Nanobody replacements at the interface with a DUF3225 domain-containing protein

The starting design is a nanobody that sits on its target, a DUF3225 domain-containing protein, with CDR1 and CDR2 against a helix and a neighbouring strand. CDR3 reaches across strands and loops to a group of target arginines.

Target: MEEFDRASVEAEIRAEFEAYEAALGANDVERLTGFFWEDPRAARLSPGGGLYGHDQIAGFRKARDVSDIARELSEVRITAFSADFGTATCEYRRLGSGRRGAQSQVWMRRPEGWRIVSAHVSLDA

Starting design: QLQLVESGGGLVQAGGSMRLSCAASRNIGSYMVGWHRQAPGKQRELVAKIIFDFTTYADSVKGRFTISRDNTKNTVYLQMNSLKVEDTAVYYCAAWDLQDMDEYWGQGTQVTVSS

This is the structural model for those sequences.
């Protein structure tokens, strides 16, 4: 069993998750893109298709329609699996439309800081 | 709602070329757009897709088909070269809004490749 300070790592990931959520609500494209790992293996998936690689994710953030992006979170869960790896998951509801969704993110500590290496976002009809 | 209208289908001899167009009723520059086809008695299959400048092709059409877009015309194209009888199908344009996770389909256009 690898020994690490679980509470400390979860607090770090929670801080990054909260910063990500703030950037999302503000549509801060540069910050949103910067949370993702700058690597072709990074992915952001959704029903209907995925974005594969940092460049596709950056393009999406720039082109995104933000008319209904404000959201209420629930069931926020931060789980650390090692000193350098954990997940952030939540459920959400878009405030404009009332549509419900879910999100999972895989966070890894990289030399440049914590980065999302994989994410999935769903949204009901 | 987004409307997609395909055009350019018809009859073509094997070895020939054809260009399909998918005209959108509004800007789709942030959408993932794809061409699918369905031959009689077969399941619908992805032929090609494009997101920004990134393209993906089914193995059966690589090197023969090219997907492209002209965002000034809200139009996505499928250039089909070296056509084979096996390419005979109804071709559908589809677009996915990755933000709202909505999908939209055109009515389809028939492509018939004669030997």
């Amino acid at each position: 069993m690898e020994e690490f300070d679980r509470a400390s790592v979860e607090a770090e990931i929670r801080a990054e998750f909260e910063a990500y959520e703030a950037a999302l609500g503000a549509n801060d494209v540069e910050r949103l893109t910067g949370f993702f790992w700058e690597d072709p293996r990074a992915a952001r998936l959704s029903p209907g298709g995925g974005l594969y690689g940092h460049d596709q994710i950056a393009g999406f953030r720039k082109a995104r329609d933000v008319s209904d992006i404000a959201r209420e979170l629930s069931e926020v869960r931060i789980t650390a699996f090692s000193a350098d790896f954990g997940t952030a998951t939540c459920e959400y509801r878009r405030l404009g439309s009332g549509r419900r969704g879910a999100q999972s993110q895989v966070w890894m500590r990289r030399p440049e800081g914590w980065r999302i290496v994989s994410a999935h976002v769903s949204l009901d009809a | 709602q987004l409307q997609l209208v395909e055009s350019g289908g018809g009859l073509v001899q094997a070895g020939g070329s054809m260009r399909l167009s998918c005209a959108a009723s509004r800007n789709i520059g942030s959408y993932m757009v794809g061409w699918h086809r369905q031959a009689p008695g077969k399941q619908r299959e992805l032929v090609a897709k494009i997101i920004f400048d990134f393209t993906t092709y089914a193995d059966s059409v690589k090197g023969r088909f090219t997907i492209s877009r002209d965002n000034t015309k809200n139009t996505v194209y499928l250039q089909m070269n070296s056509l084979k009888v096996e390419d005979t199908a109804v071709y559908y344009c589809a677009a996915w809004d990755l933000q709202d996770m909505d999908e939209y389909w055109g009515q389809g256009t028939q492509v018939t490749v004669s030997s």

Numbering is sequential along each chain rather than by an antibody scheme. Structures and changes in binding alike are computed, not measured at the bench.

1. S30G, F54L, L98Q and D100E replace residues touching, respectively, the target's Ala63; Gln56; Arg44, Gly49, Leu51 and Phe60; and Arg94 and Arg99. Predicted binding is much weaker than for the starting design, and no reliable pose emerges. A polar glutamine may suit the Leu51 and Phe60 surface poorly, though its effect is not isolated.

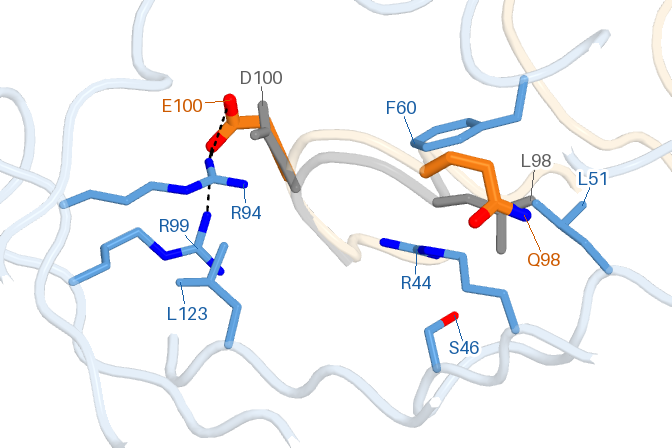
L98Q and D100E near target Arg44, Leu51, Phe60, Arg94 and Arg99, with old side chains gray, new ones orange and target residues blue. Each close-up shows one of several predicted models, with close polar atoms joined by dashes; the discussion ignores those that don't recur across predictions.

2. I51F enlarges a residue resting on target Leu51, while Q99R replaces a glutamine that touches target Phe60 and hydrogen-bonds to Arg64 and, through its backbone, Arg94. The calculation disfavors the pair. Placement is uncertain, but the target arginines could repel another positive charge.

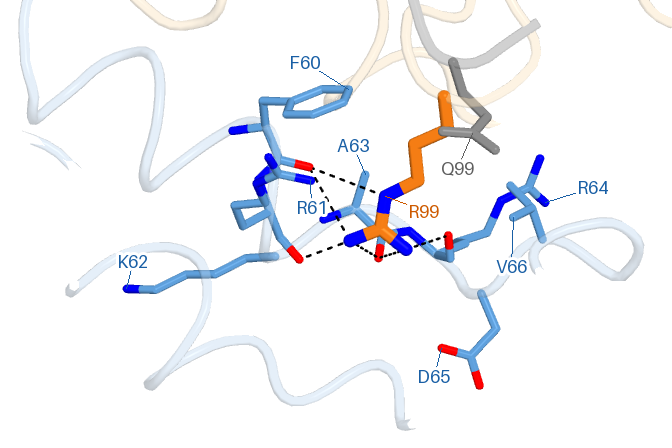
Q99R beside target Phe60, Arg64 and Asp65.

3. Q99D alone puts an acid in place of that glutamine, next to target Phe60, Arg64 and Arg94. It is predicted to be harmful. The charges look complementary, and without a dependable pose the loss goes unexplained.

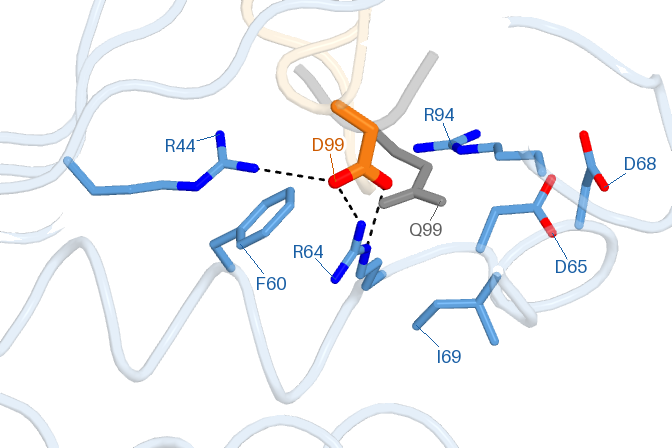
Q99D among target Phe60, Arg64, Asp65 and Arg94.

4. F52Y and F54I alter contacts with the target helix at Gly59, Phe60 and Gln56, L98T shortens the leucine on target Leu51 and Phe60, and M101G removes the side chain spanning target Ser46, Pro47 and Val121 to Leu123. The mutant is strongly disfavored and cannot be placed reliably. Lost nonpolar surface in CDR3 is a plausible cause.

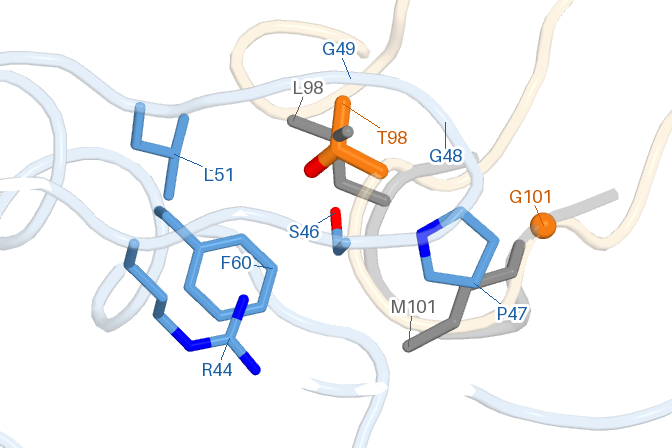
L98T and M101G with target Ser46, Pro47, Leu51 and Phe60.

5. I51E and F54D put acids where CDR2 meets target Leu51 and Gln56. Predicted binding is far weaker, with no trustworthy pose. Charged groups are costly to take out of water, which probably makes them poor substitutes for these hydrophobic residues.

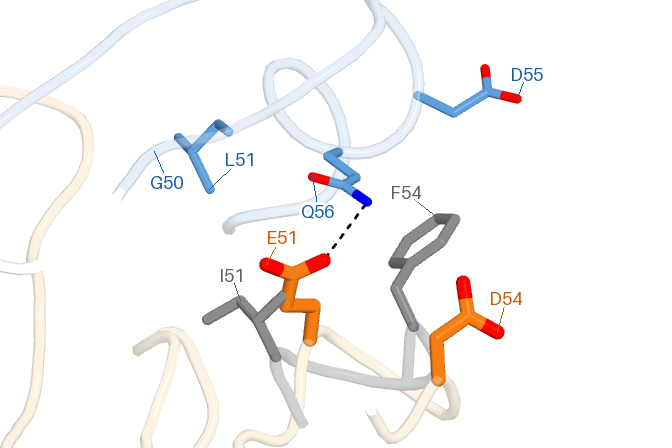
I51E and F54D facing target Leu51, Asp55 and Gln56.

6. F54L, L98Y, M101F and D102E change the contact with target Gln56, the CDR3 residues lying on target Phe60 and Leu123, and a salt bridge to target Arg99. Together they are predicted to be harmful. The pose is unresolved, though two new rings may crowd sites that hold leucine and methionine.

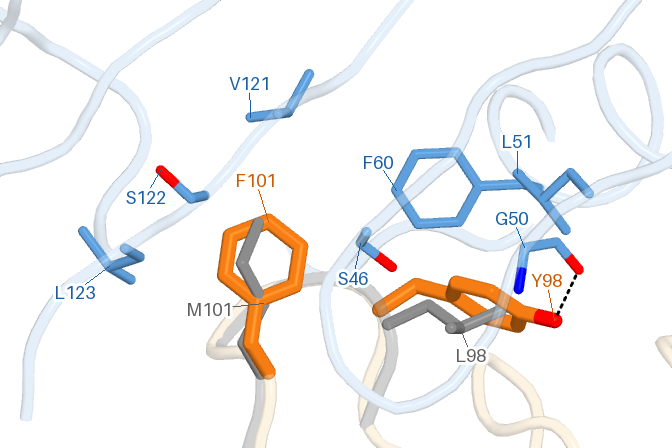
M101F and L98Y near target Leu51, Phe60, Val121 and Leu123.

7. W96Y exchanges the CDR3 tryptophan lying against target Gly48 for tyrosine. The calculation strongly favors it, making this the best design so far. Tyr96 touches target Ser46 and Gly48 and hydrogen-bonds to Ser46 and the Gly48 backbone, while binder Gln99 loses its bond to target Arg64. The smaller, hydroxyl-bearing ring seems to suit this turn, where polar groups are within reach.

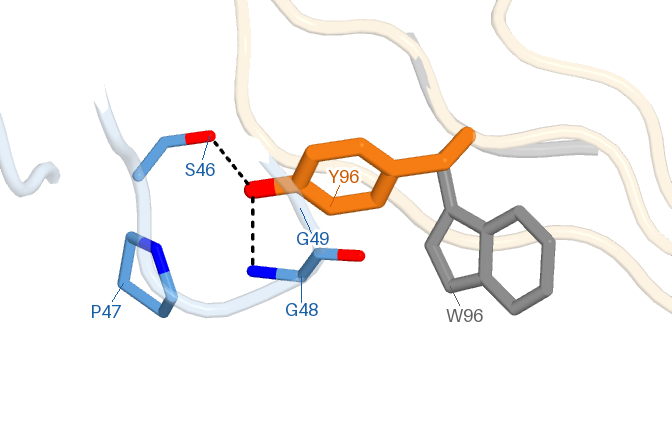
W96Y against target Ser46, Pro47, Gly48 and Gly49.

8. With Tyr96 carried forward, M101Y replaces the methionine across target Ser46, Pro47 and Val121 to Leu123. Predicted binding is weaker. Tyr101 bonds to target Arg44 but leaves Pro47, and binder Gln99 trades its contact with target Phe60 for bonds to Arg64 and the Asp65 backbone. The added hydrogen bonds apparently do not make up for methionine's flexible fit.

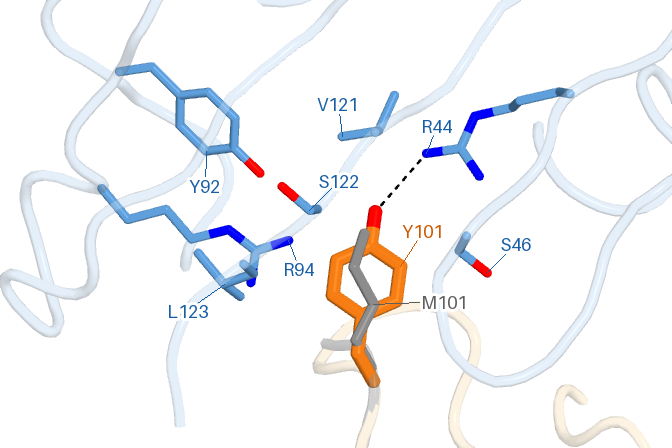
M101Y with target Arg44, Ser46 and Val121 to Leu123.

9. Q99D is now made in the Tyr96 design, where the glutamine touches target Phe60 and its backbone bonds to Arg94. The replacement is predicted to be very harmful. Yet Asp99 keeps both contacts and adds salt bridges to target Arg64 and Arg94, so the contacts do not account for the result.

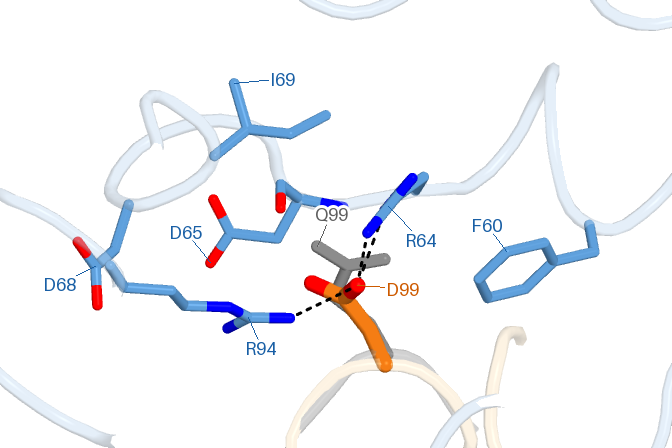
Q99D near target Phe60, Arg64 and Arg94.

10. D100K reverses the charge of a CDR3 residue with a salt bridge to target Arg94 and a backbone bond to Arg99. It is predicted to be harmless, with no clear gain, and is not kept. The backbone bond survives but the bridge goes, and neighbouring binder residues give up contacts with target Arg44, Pro47 and Phe60 while gaining Asp65 and Asp68. That bridge appears dispensable.

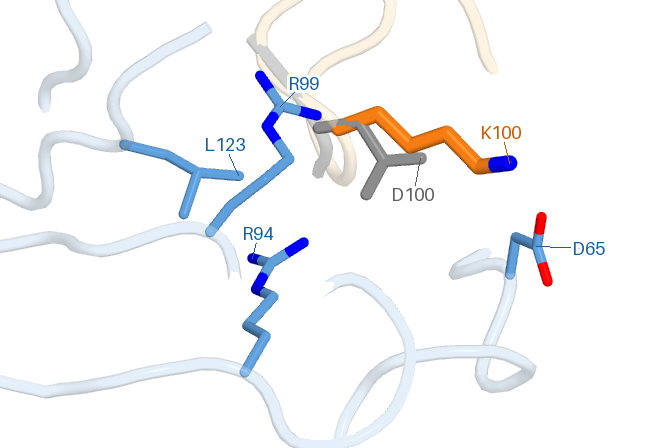
D100K beside target Asp65, Arg94 and Arg99.

11. I51V, F54H, Y96W and L98I alter a glancing contact with target Leu51 and Gln56, the ring on Gln56, the hydrogen bonds to Ser46 and Gly48, and the leucine on Leu51 and Phe60. The mutant is heavily disfavored and has no settled pose. Undoing the tyrosine gain probably contributes.

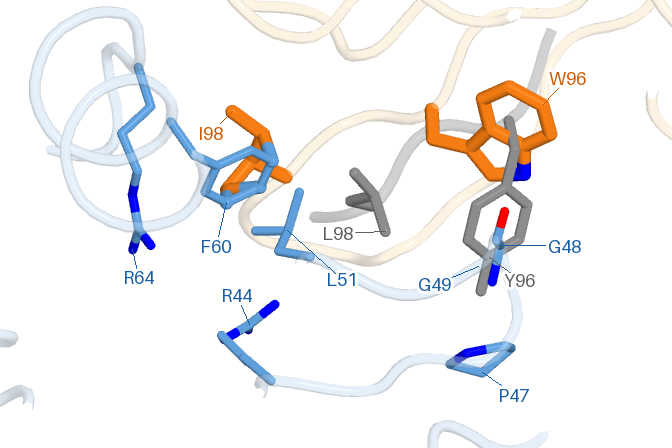
L98I and Y96W with target Arg44, Gly48, Leu51 and Phe60.

12. M32G strips the CDR1 side chain covering target Gly49, and D102N neutralizes the partner of target Arg99. Much weaker binding is predicted, and the nanobody's position is uncertain. Lost packing, lost charge pairing or both could be responsible.

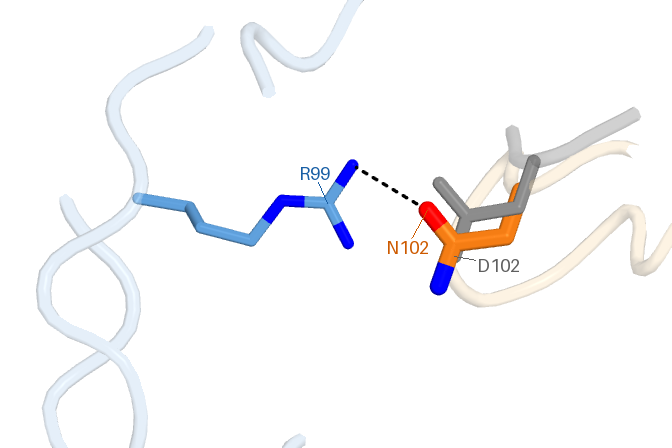
D102N opposite target Arg99.

13. Y96F removes only the hydroxyl from the tyrosine bonded to target Ser46 and Gly48. This is predicted to be harmful. Phe96 still touches both residues but bonds to neither, and binder Met32 gains a contact with target Gly50. The comparison suggests that the hydroxyl itself matters.

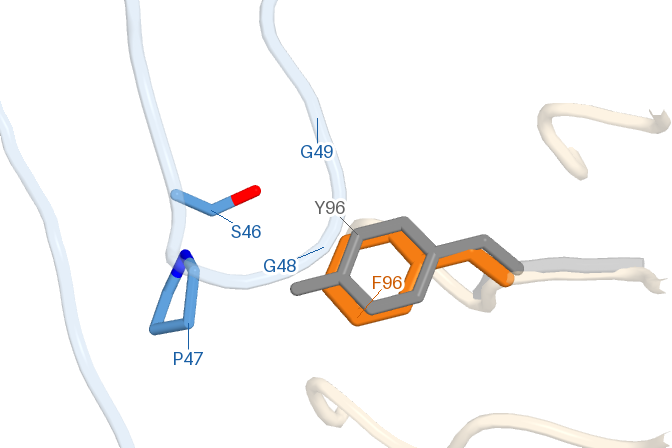
Y96F beside target Ser46 and Gly48.

14. G29L adds a CDR1 side chain where there is no lasting contact, F52V shrinks the residue on target Gly59 and Phego60's helix, and Q99D and D100K change both partners of target Arg94. The calculation favors the set, which becomes the best design so far. Leu29 reaches target Ala63, Val52 keeps Gly59, and binder Ser30 picks up Phe60. Asp99 pairs with target Arg64 and Arg94, and Lys100 with Asp65. Since Q99D alone is disfavored and D100K alone is neutral, context evidently matters. Lys100 may relieve a run of acids in CDR3, but no replacement can be credited alone.

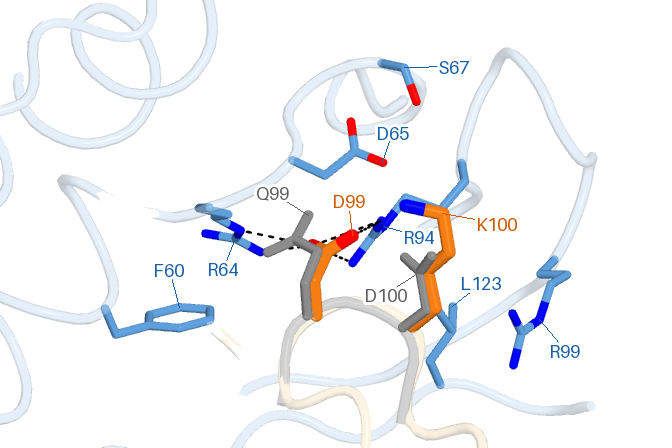
Q99D and D100K among target Arg64, Asp65, Arg94 and Arg99.

15. With those four retained, M32N, V52S, F54I and M101T replace residues on target Gly49; Gly59; Asp55 and Gln56; and the patch around Ser46 and Leu123. Predicted binding is far weaker. No convincing pose results, but smaller, mostly more polar side chains likely cover these surfaces less well.

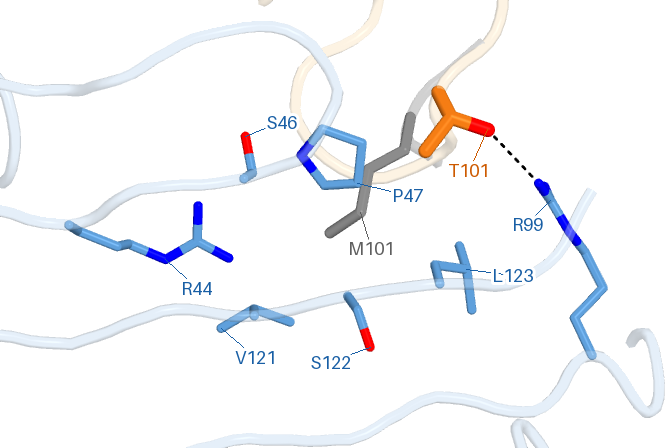
M101T near target Ser46, Pro47 and Val121 to Leu123.

16. M32I puts a branched residue at the contact with target Gly49, and D102E lengthens the acid paired with target Arg99. The pair is predicted to be helpful, and both are carried forward. Each keeps its partner, so the contacts do not explain the gain. A snugger fit or a better reach is possible.

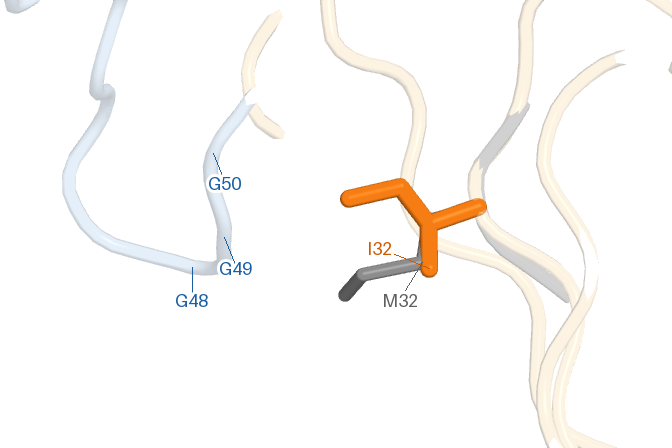
M32I over target Gly48, Gly49 and Gly50.

17. L29G removes the side chain on target Ala63, while Y31F, D53E and T56S change binder residues with no persistent contact. The calculation disfavors this mutant. Gly29 only grazes Ala63, and binder Ile51, Leu98 and Lys100 lose their links to target Leu51, Arg44 and Asp65, respectively. Losing the leucine is the likeliest cause, though the others may act indirectly.

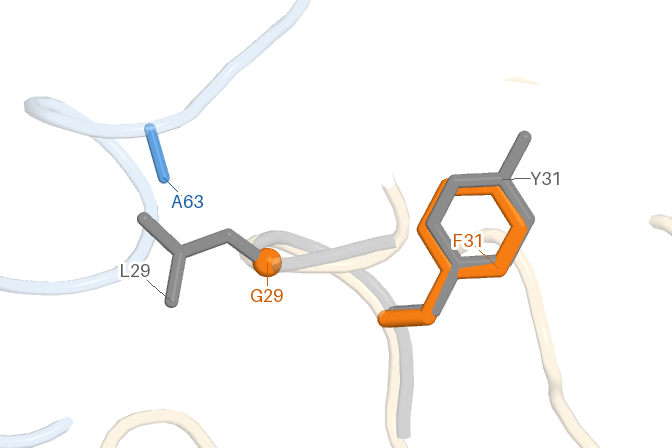
L29G and Y31F with target Ala63.

18. L29I reshapes the contact with target Ala63, and Y96L replaces the tyrosine that bonds to target Ser46 and Gly48 and touches Gly49. Predicted binding is much weaker. Ile29 merely brushes Ala63, Leu96 touches only Gly48, and binder Leu98 loses its backbone bond to target Arg44. The missing tyrosine hydrogen bonds probably matter, as with Y96F.

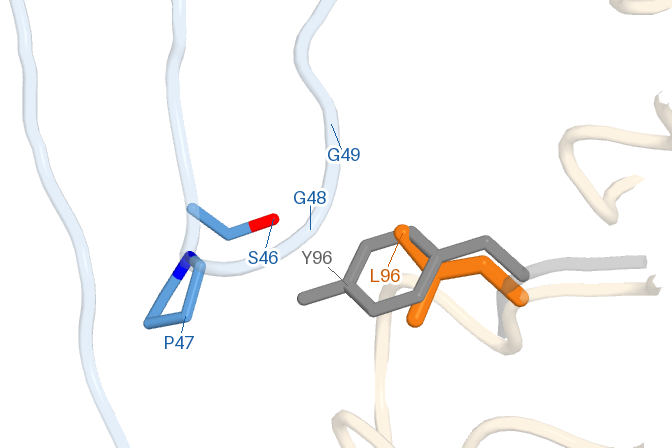
Y96L against target Ser46, Gly48 and Gly49.

The best design overall is mutant 16, which carries G29L, M32I, F52V, W96Y, Q99D, D100K and D102E. Its interface is modelled with confidence, and its predicted binding is far stronger than that of the starting design.

Final design: QLQLVESGGGLVQAGGSMRLSCAASRNILSYIVGWHRQAPGKQRELVAKIIVDFTTYADSVKGRFTISRDNTKNTVYLQMNSLKVEDTAVYYCAAYDLDKMEEYWGQGTQVTVSS

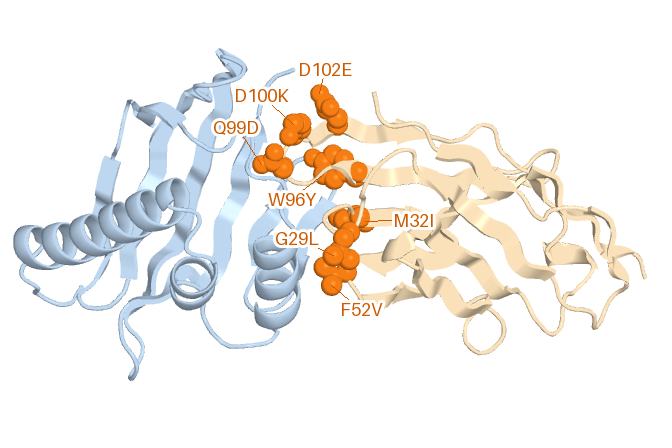
The final complex, with the target pale blue, the binder pale orange and side chains that differ from the start as orange spheres.

For this target, the predictions favor an interface carried mainly by CDR3. The clearest preference is tyrosine at binder position 96, bonding to target Ser46 and the Gly48 backbone. Flexible Met101 suits the surface around target Pro47 and Leu123, and Leu98 covers target Leu51 and Phe60, although it is only ever replaced alongside other residues. An acid at binder position 102 meets target Arg99. Binder Asp99 and Lys100 match target Arg64, Arg94 and Asp65, but are favored only as a set with Leu29 and Val52. Around this core, the predictions favor nonpolar side chains at binder positions 29, 32, 51, 52 and 54.

They disfavor losing the Tyr96 hydroxyl, placing an aromatic ring at 101, introducing Asp99 alone, and combinations that turn hydrophobic contacts into glycine, polar or charged residues. An extra salt bridge or hydrogen bond does not by itself mean stronger predicted binding.